Mutating a minibinder against Omp16

The target is the outer membrane lipoprotein Omp16 from Nonlabens ulvanivorans.

Target sequence: MTKKLFILFVLLSGVTFGQKEKVKESNQDYKDLAYIDAQKMYLSIVKNGYENKEVFEKLGDTYYYNNDYTNANIWYAKVFQYDAESIDRNYYFKYIQTLKAIRDYDKADEILDLYADVKGEDQYLDNYLNQPNYLEMIKRQSGRYEIKILR

Starting binder: MNIFKRLFNALDSDEEKEKFREYVEKLQNTDDPMEVVSIVISLIIFLIDALFFDKDRDDSGSGWFIEALYELFKQALKFVEQ

Predicted structure:
Amino acid sequence: MTKKLFILFVLLSGVTFGQKEKVKESNQDYKDLAYIDAQKMYLSIVKNGYENKEVFEKLGDTYYYNNDYTNANIWYAKVFQYDAESIDRNYYFKYIQTLKAIRDYDKADEILDLYADVKGEDQYLDNYLNQPNYLEMIKRQSGRYEIKILR
Amino acid sequence: MNIFKRLFNALDSDEEKEKFREYVEKLQNTDDPMEVVSIVISLIIFLIDALFFDKDRDDSGSGWFIEALYELFKQALKFVEQ
């Protein structure tokens, strides 16, 4: 009963969606608006009291891919309050990049040491240590939110 | 219009459509109101990635989409309050 009731509510609500008229001036800001709209949705989830590692990851990503490393750092710091083994390796390097961008080099070194302790000395750590601009390269090549990279 | 059908039809690939079906199936089989909110949050994350940030998709600035996400979350919150 409960699960069918929820689905019914969403189905009934959906009849009115997509009928709202957009403000004309929003068309010129579509690229910036995608990140802003995603940020607003994720902030709404957090403001309603739902702490979720993945929401913090995605919220950080909306700042990170918009080159706002100061705010990305704030949200990635919340990701790193979770168990280190549970954090995907890509967020280690994103967080390190934001820390270096705000000149917190001591913390960046701590997160790198944590990566080595938790994930081991793997090819990604080796690439970071031996390739200049590795972080910039992986940012340019990664899909936003990494869903589109299915390997 | 059925919001799930509109969202489903907006997805480009069979892989994305199948993932969407998996989320809907989880919602249909869930007995726990708090789990409903968790699944809805995961679905919102998936939809933002698939529909907002898919660079191969030329579908910018869809106001219906953001409003649909807010309504999904609002309905999940109301479900918890029951």
């Amino acid at each position: 009963m409960t699960k069918k009731l929820f689905i019914l509510f969403v189905l009934l609500s959906g009849v009115t969606f997509g009928q709202k008229e957009k403000v004309k001036e929003s068309n010129q800001d579509y690229k910036d608006l995608a990140y802003i709209d995603a940020q607003k949705m994720y902030l709404s989830i957090v403001k309603n009291g739902y702490e979720n590692k993945e929401v913090f990851e995605k919220l950080g990503d909306t700042y990170y891919y918009n080159n706002d490393y100061t705010n990305a750092n704030i949200w990635y710091a919340k990701v790193f309050q979770y168990d280190a083994e549970s954090i995907d390796r890509n967020y280690y390097f994103k967080y390190i990049q934001t820390l270096k961008a705000i000149r917190d080099y001591d913390k960046a070194d701590e997160i790198l040491d944590l990566y080595a302790d938790v994930k081991g000395e793997d090819q990604y750590l080796d690439n970071y240590l031996n390739q200049p601009n590795y972080l910039e390269m992986i940012k340019r090549q990664s899909g936003r939110y990494e869903i589109k990279i299915l390997r | 219009m059925n919001i799930f059908k509109r969202l489903f039809n907006a997805l480009d690939s069979d892989e994305e459509k199948e993932k969407f079906r998996e989320y809907v199936e989880k919602l249909q089989n869930t007995d726990d109101p708090m789990e409903v909110v968790s699944i809805v949050i995961s679905l919102i994350i998936f939809l933002i990635d698939a529909l907002f940030f898919d660079k191969d998709r030329d579908d910018s600035g869809s106001g219906w989409f953001i409003e649909a996400l807010y309504e999904l979350f609002k309905q999940a919150l109301k479900f918890v309050e029951q």

All structures and binding effects here are computed, so however believable they look, none has been measured.

The first step, p.Phe53Tyr in the binder's third helix, is predicted to strengthen binding. Phe53 packs against target Tyr35, Ala38 and Tyr145, and tyrosine keeps the Tyr35 and Ala38 contacts as the binder shifts. The ring survives and gains a hydroxyl, but no new hydrogen bond appears to explain the improvement. This becomes the baseline, the best design so far.

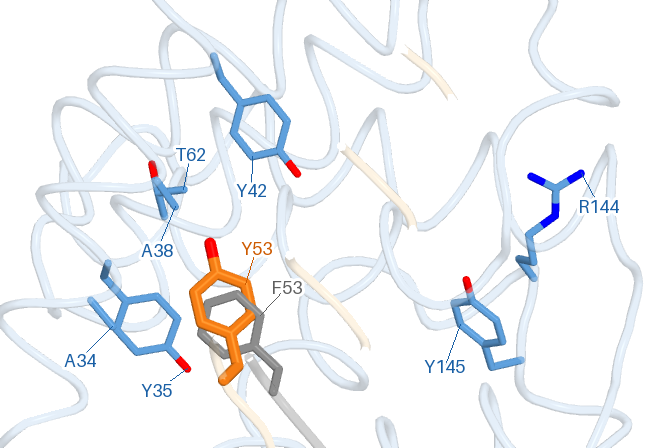
Binder p.Phe53Tyr near target Tyr35, Ala38 and Tyr145, with the old side chain gray, the new one orange and target residues blue. Dashes in these pictures mark polar contacts in a single prediction; the text goes by what most predictions agree on, which may be fewer bonds.

Next door, p.Phe52Leu is predicted to be advantageous. Phenylalanine lies against target Ala34, Asp37 and Ala38. Leucine keeps the alanines and leaves Asp37, and in the shifted pose its backbone hydrogen-bonds to target Tyr30. A smaller hydrophobic side chain may let the helix settle better on this patch. Leu52 joins the baseline.

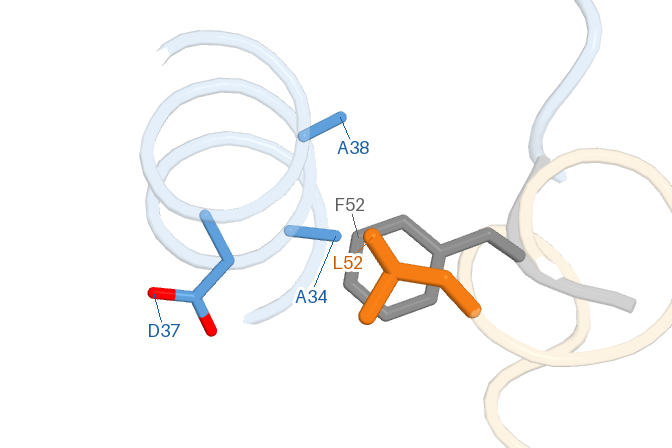
Binder p.Phe52Leu with target Ala34, Asp37 and Ala38.

With p.Ser62Val, predicted binding is essentially unchanged. This loop serine has no consistent partner, and valine only grazes target Asp37, whose charge offers little to a nonpolar group. The pose moves, but the baseline stays.

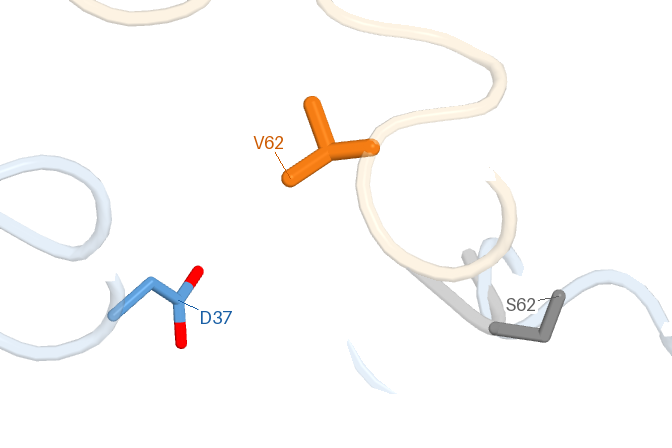
Binder p.Ser62Val near target Asp37, with the old binder overlaid on the new pose.

The pair p.Val24Ile + p.Trp64Thr is predicted to be damaging. In the binder's second helix, position 24 loses a faint contact with target Phe9. In the loop, Trp64 rests on target Phe17, whereas threonine just brushes Thr16 and Gly18. Losing the aromatic packing is a plausible cause, but the pose also shifts and neither mutation is tested alone. Both are dropped.

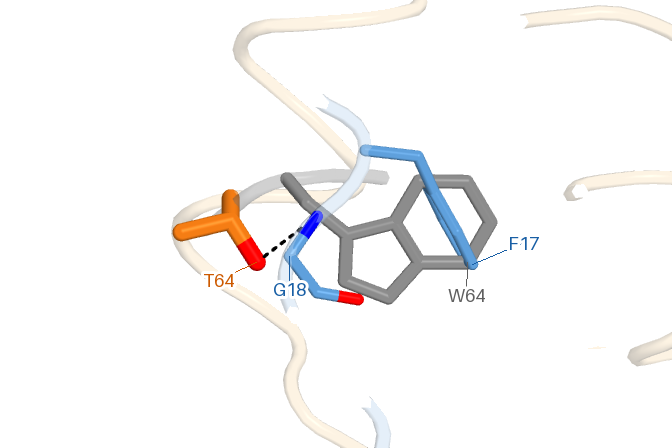
Binder p.Trp64Thr with target Phe17 and Gly18.

Combining p.Tyr53Ala + p.Phe79Val is predicted to destabilize the complex. In the baseline, Tyr53 contacts target Ala34, Tyr35, Ala38, Arg144 and Tyr145, while alanine holds on to none of them. Position 79, in the fourth helix, trades target Lys4 and Leu5 for Thr2 and Phe6 as the binder moves. The missing ring at 53 is the likelier culprit, though the pairing leaves that unproven. Neither is kept.

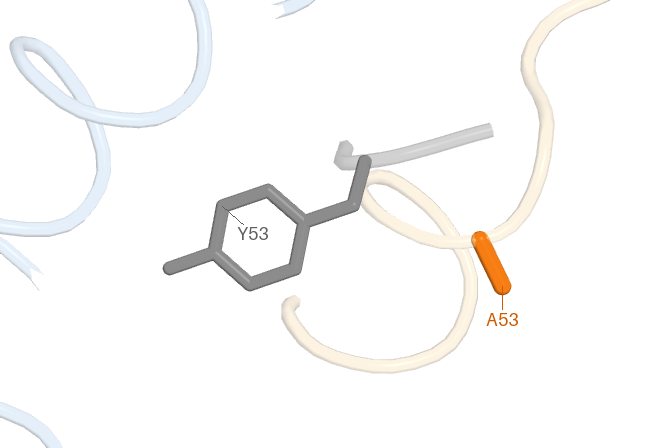
Binder p.Tyr53Ala, with the old binder overlaid on the new pose and no target residue close enough to draw.

The loop mutation p.Lys55Asn is predicted to be tolerated. Lysine leans on target Tyr30, and the shorter asparagine only skims Lys31 in a shifted pose. The Tyr30 contact seems dispensable, but with no gain, Lys55 remains.

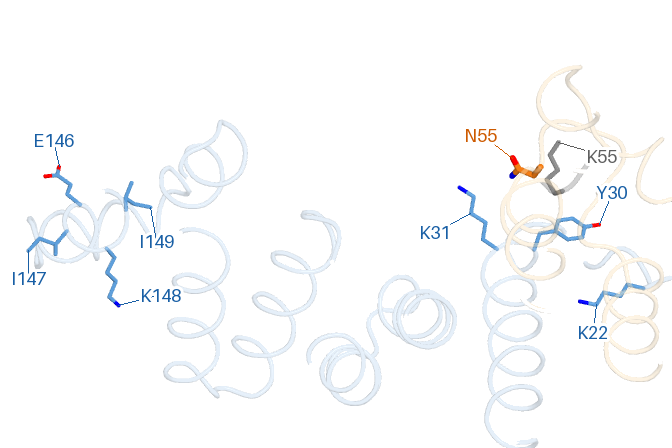
Binder p.Lys55Asn with target residues including Tyr30 and Lys31.

Together, p.Ile48Thr + p.Tyr53Phe are predicted to stabilize the complex. Ile48 packs on target Ala38, Met41 and Tyr42. Threonine, also beta-branched but carrying a hydroxyl, keeps only Tyr42 and hydrogen-bonds to it. The binder repositions, and the restored Phe53 retains target Tyr35 while exchanging its other partners for Lys58, Asp61, Thr62 and Tyr65. Binder Ile44 also picks up target Tyr42 and Ile45, and Leu52 reaches Tyr35.

Phenylalanine now occupies a different site than it did at the start, which may be why undoing the first step is compatible with a gain. The credit belongs to the pair, and both enter the baseline.

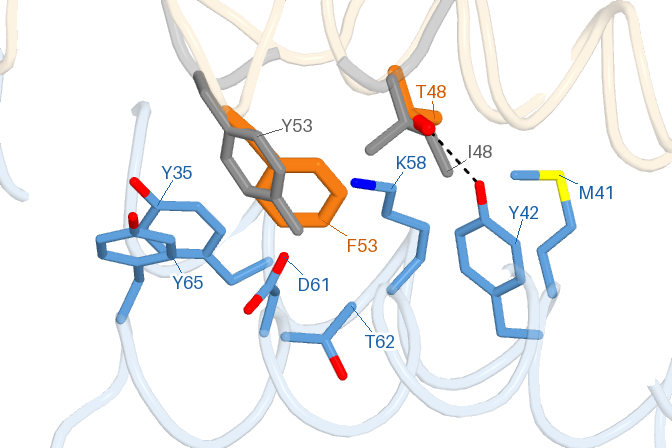
Binder p.Ile48Thr + p.Tyr53Phe with target Tyr35, Tyr42, Lys58 and Tyr65, the old binder overlaid on the new pose.

For p.Val37Ile + p.Ser60Thr, the predicted effect is neutral. Either hydrophobic residue at 37, in the third helix, packs on target Tyr50. Loop Ser60 has no regular partner, while threonine reaches target Tyr30. The extra contact brings no evident benefit, and the baseline holds.

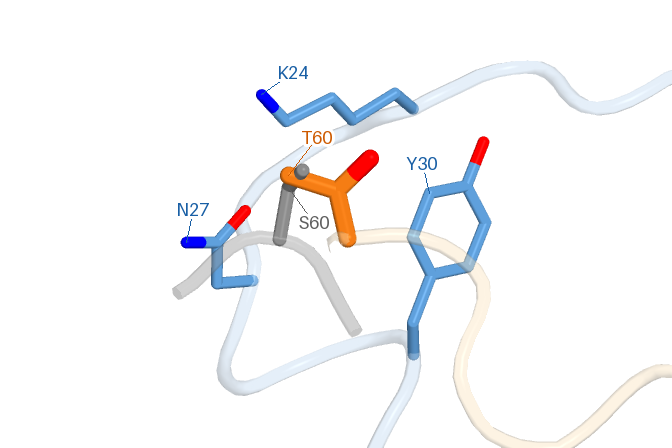
Binder p.Ser60Thr with target Lys24, Asn27 and Tyr30.

At the binder's ends, p.Asn2Leu + p.Gln82Asp are predicted to be tolerated. Asn2 hardly meets target Ser13, leucine has no lasting contact, and position 82 stays free either way. Such detached positions probably have little influence, and neither change is adopted.

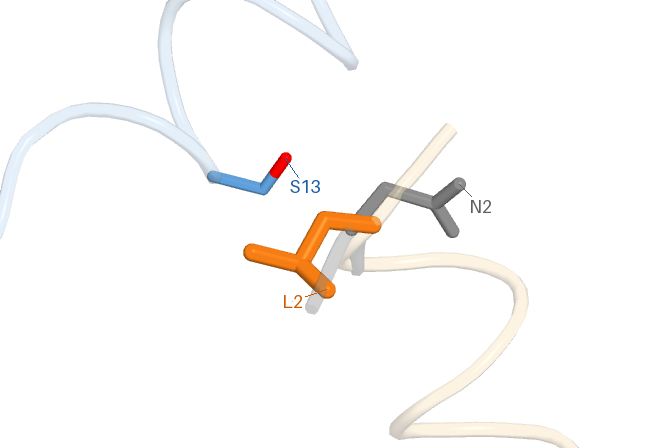
Binder p.Asn2Leu near target Ser13, with the old binder overlaid on the new pose.

In the fourth helix, p.Glu67Met leaves predicted binding about level. Glutamate is in marginal contact with target Lys20, and methionine packs on Asp37 instead. A nonpolar chain probably earns little beside a carboxylate, and Glu67 stays.

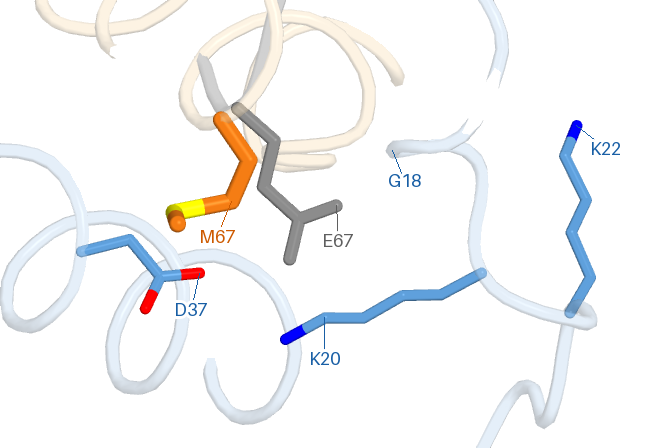
Binder p.Glu67Met with target residues including Lys20 and Asp37.

In the same helix, p.Leu69Phe is predicted to be neutral. Leucine scarcely reaches target Met41, whereas phenylalanine packs on Phe9. Binder Tyr70 meanwhile loses target Lys40, so the changes may cancel. The baseline is retained.

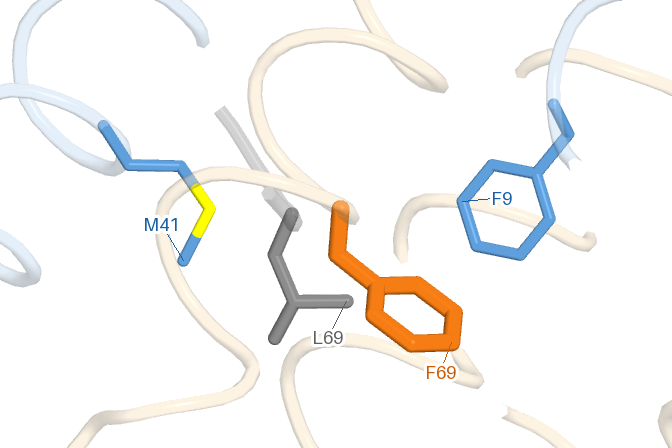
Binder p.Leu69Phe with target Phe9 and Met41.

Trimming the third helix with p.Ile44Val is predicted to be tolerated. Isoleucine covers target Met41, Tyr42 and Ile45, and valine, a carbon shorter, keeps Met41 and Tyr42. That hydrophobic packing appears sufficient, though no better, so Ile44 remains.

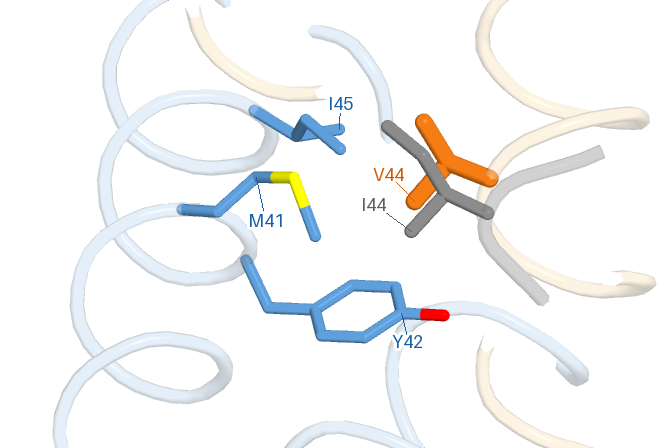
Binder p.Ile44Val with target Met41, Tyr42 and Ile45.

The mutation p.Tyr70Glu makes no real difference to predicted binding. Tyrosine spreads from the fourth helix over target Lys40, Met41 and Ser44. Glutamate keeps just Met41 and forms no salt bridge with Lys40. The contacts do not explain why losing this ring costs so little. The baseline keeps Tyr70.

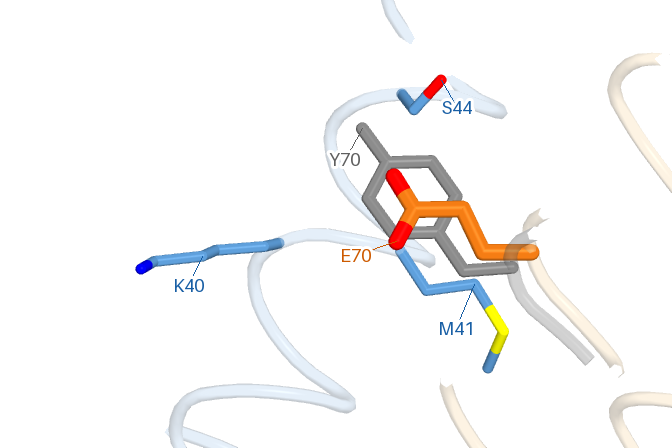
Binder p.Tyr70Glu with target Lys40, Met41 and Ser44.

The combination p.Leu27Ile + p.Phe53Gly is predicted to weaken binding. Position 27, in the second helix, gains a contact with target Ile7. Glycine, however, gives up the ring's packing on target Tyr35, Lys58, Asp61, Thr62 and Tyr65, and merely grazes Lys31 and Tyr35. It also tends to loosen helices. The pose shifts, and new backbone hydrogen bonds elsewhere do not make up the loss. As with alanine, removing the ring at 53 is the suspected cause without being isolated. The pair is discarded.

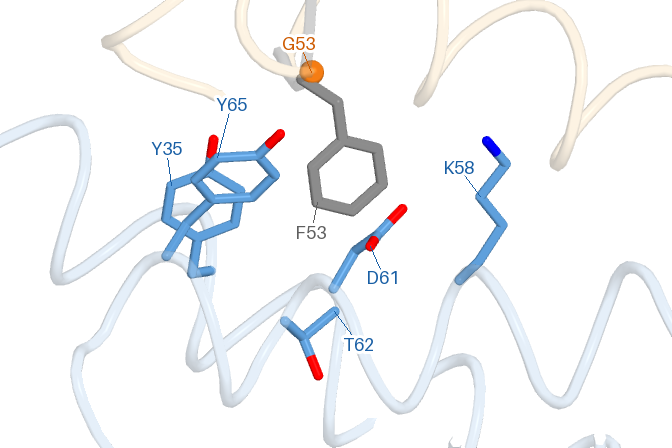
Binder p.Phe53Gly with target Tyr35, Lys58, Asp61, Thr62 and Tyr65.

With p.Ala68Ser, the complex is predicted to be about as stable as before. Alanine, in the fourth helix, has no steady partner, and serine hydrogen-bonds to target Thr16. Such a bond may simply replace one to water. Serine is not carried forward.

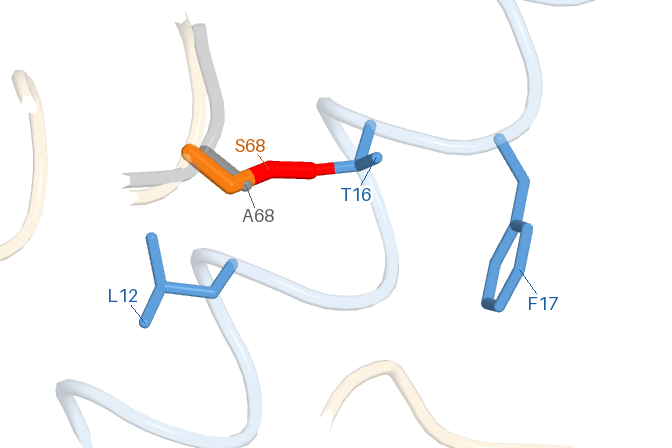
Binder p.Ala68Ser with target Leu12, Thr16 and Phe17.

The pair p.Asp56Glu + p.Ala68Ile is predicted to be tolerated. Loop position 56 loses a slight touch with target Lys31, while Ile68 gains packing on target Phe17. Neither a polar nor a hydrophobic contact at 68 brings an evident gain, and the baseline stands.

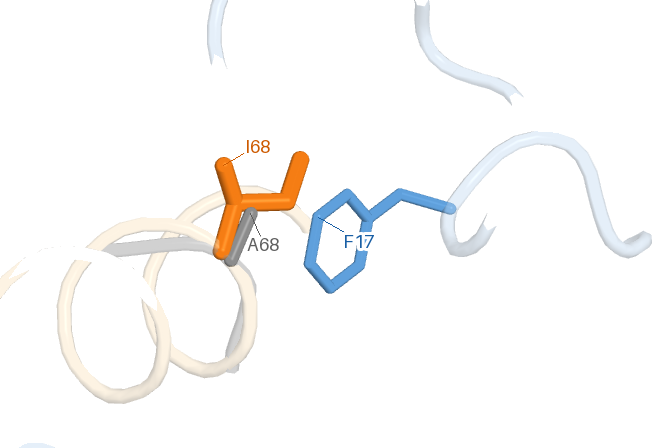
Binder p.Ala68Ile with target Phe17.

The best design overall comes from the seventh step: MNIFKRLFNALDSDEEKEKFREYVEKLQNTDDPMEVVSIVISLIIFLTDALLFDKDRDDSGSGWFIEALYELFKQALKFVEQ

It differs from the start only by p.Ile48Thr + p.Phe52Leu, since position 53 returns to phenylalanine. It is predicted to bind far better than the starting binder, with a confidently modelled interface.

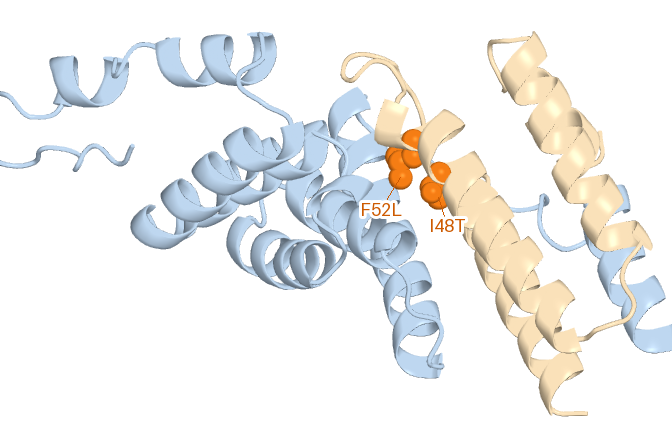
The final complex, with the target pale blue, the binder pale orange and side chains that differ from the start as orange spheres.

The predictions favor an interface built on the binder's third helix. They favor an aromatic ring at 53, with phenylalanine settling among target Tyr35, Lys58, Asp61, Thr62 and Tyr65, and leucine over phenylalanine at 52. Threonine at 48 hydrogen-bonds to target Tyr42, though its benefit is seen only together with Phe53. Branched hydrophobic residues at binder 37, 41, 44 and 45 cover the target's Met41, Tyr42, Ile45 and Tyr50, with valine or isoleucine both acceptable at 37 and 44.

The final model also has salt bridges from binder Asp49 to target Lys58 and from binder Arg6 to target Glu21. Binder Ile66, Phe73 and Leu77 add hydrophobic packing along the target from Ala34 to Tyr50. None of these binder positions is varied, so their importance is inferred from contacts alone, and neighboring Tyr70 is replaceable despite its contacts.

The predictions argue against alanine or glycine at 53 and suggest caution in removing Trp64, although each warning comes from a double mutation. They show little reward for changing the termini or adding isolated contacts at 60, 62 or 67 to 69.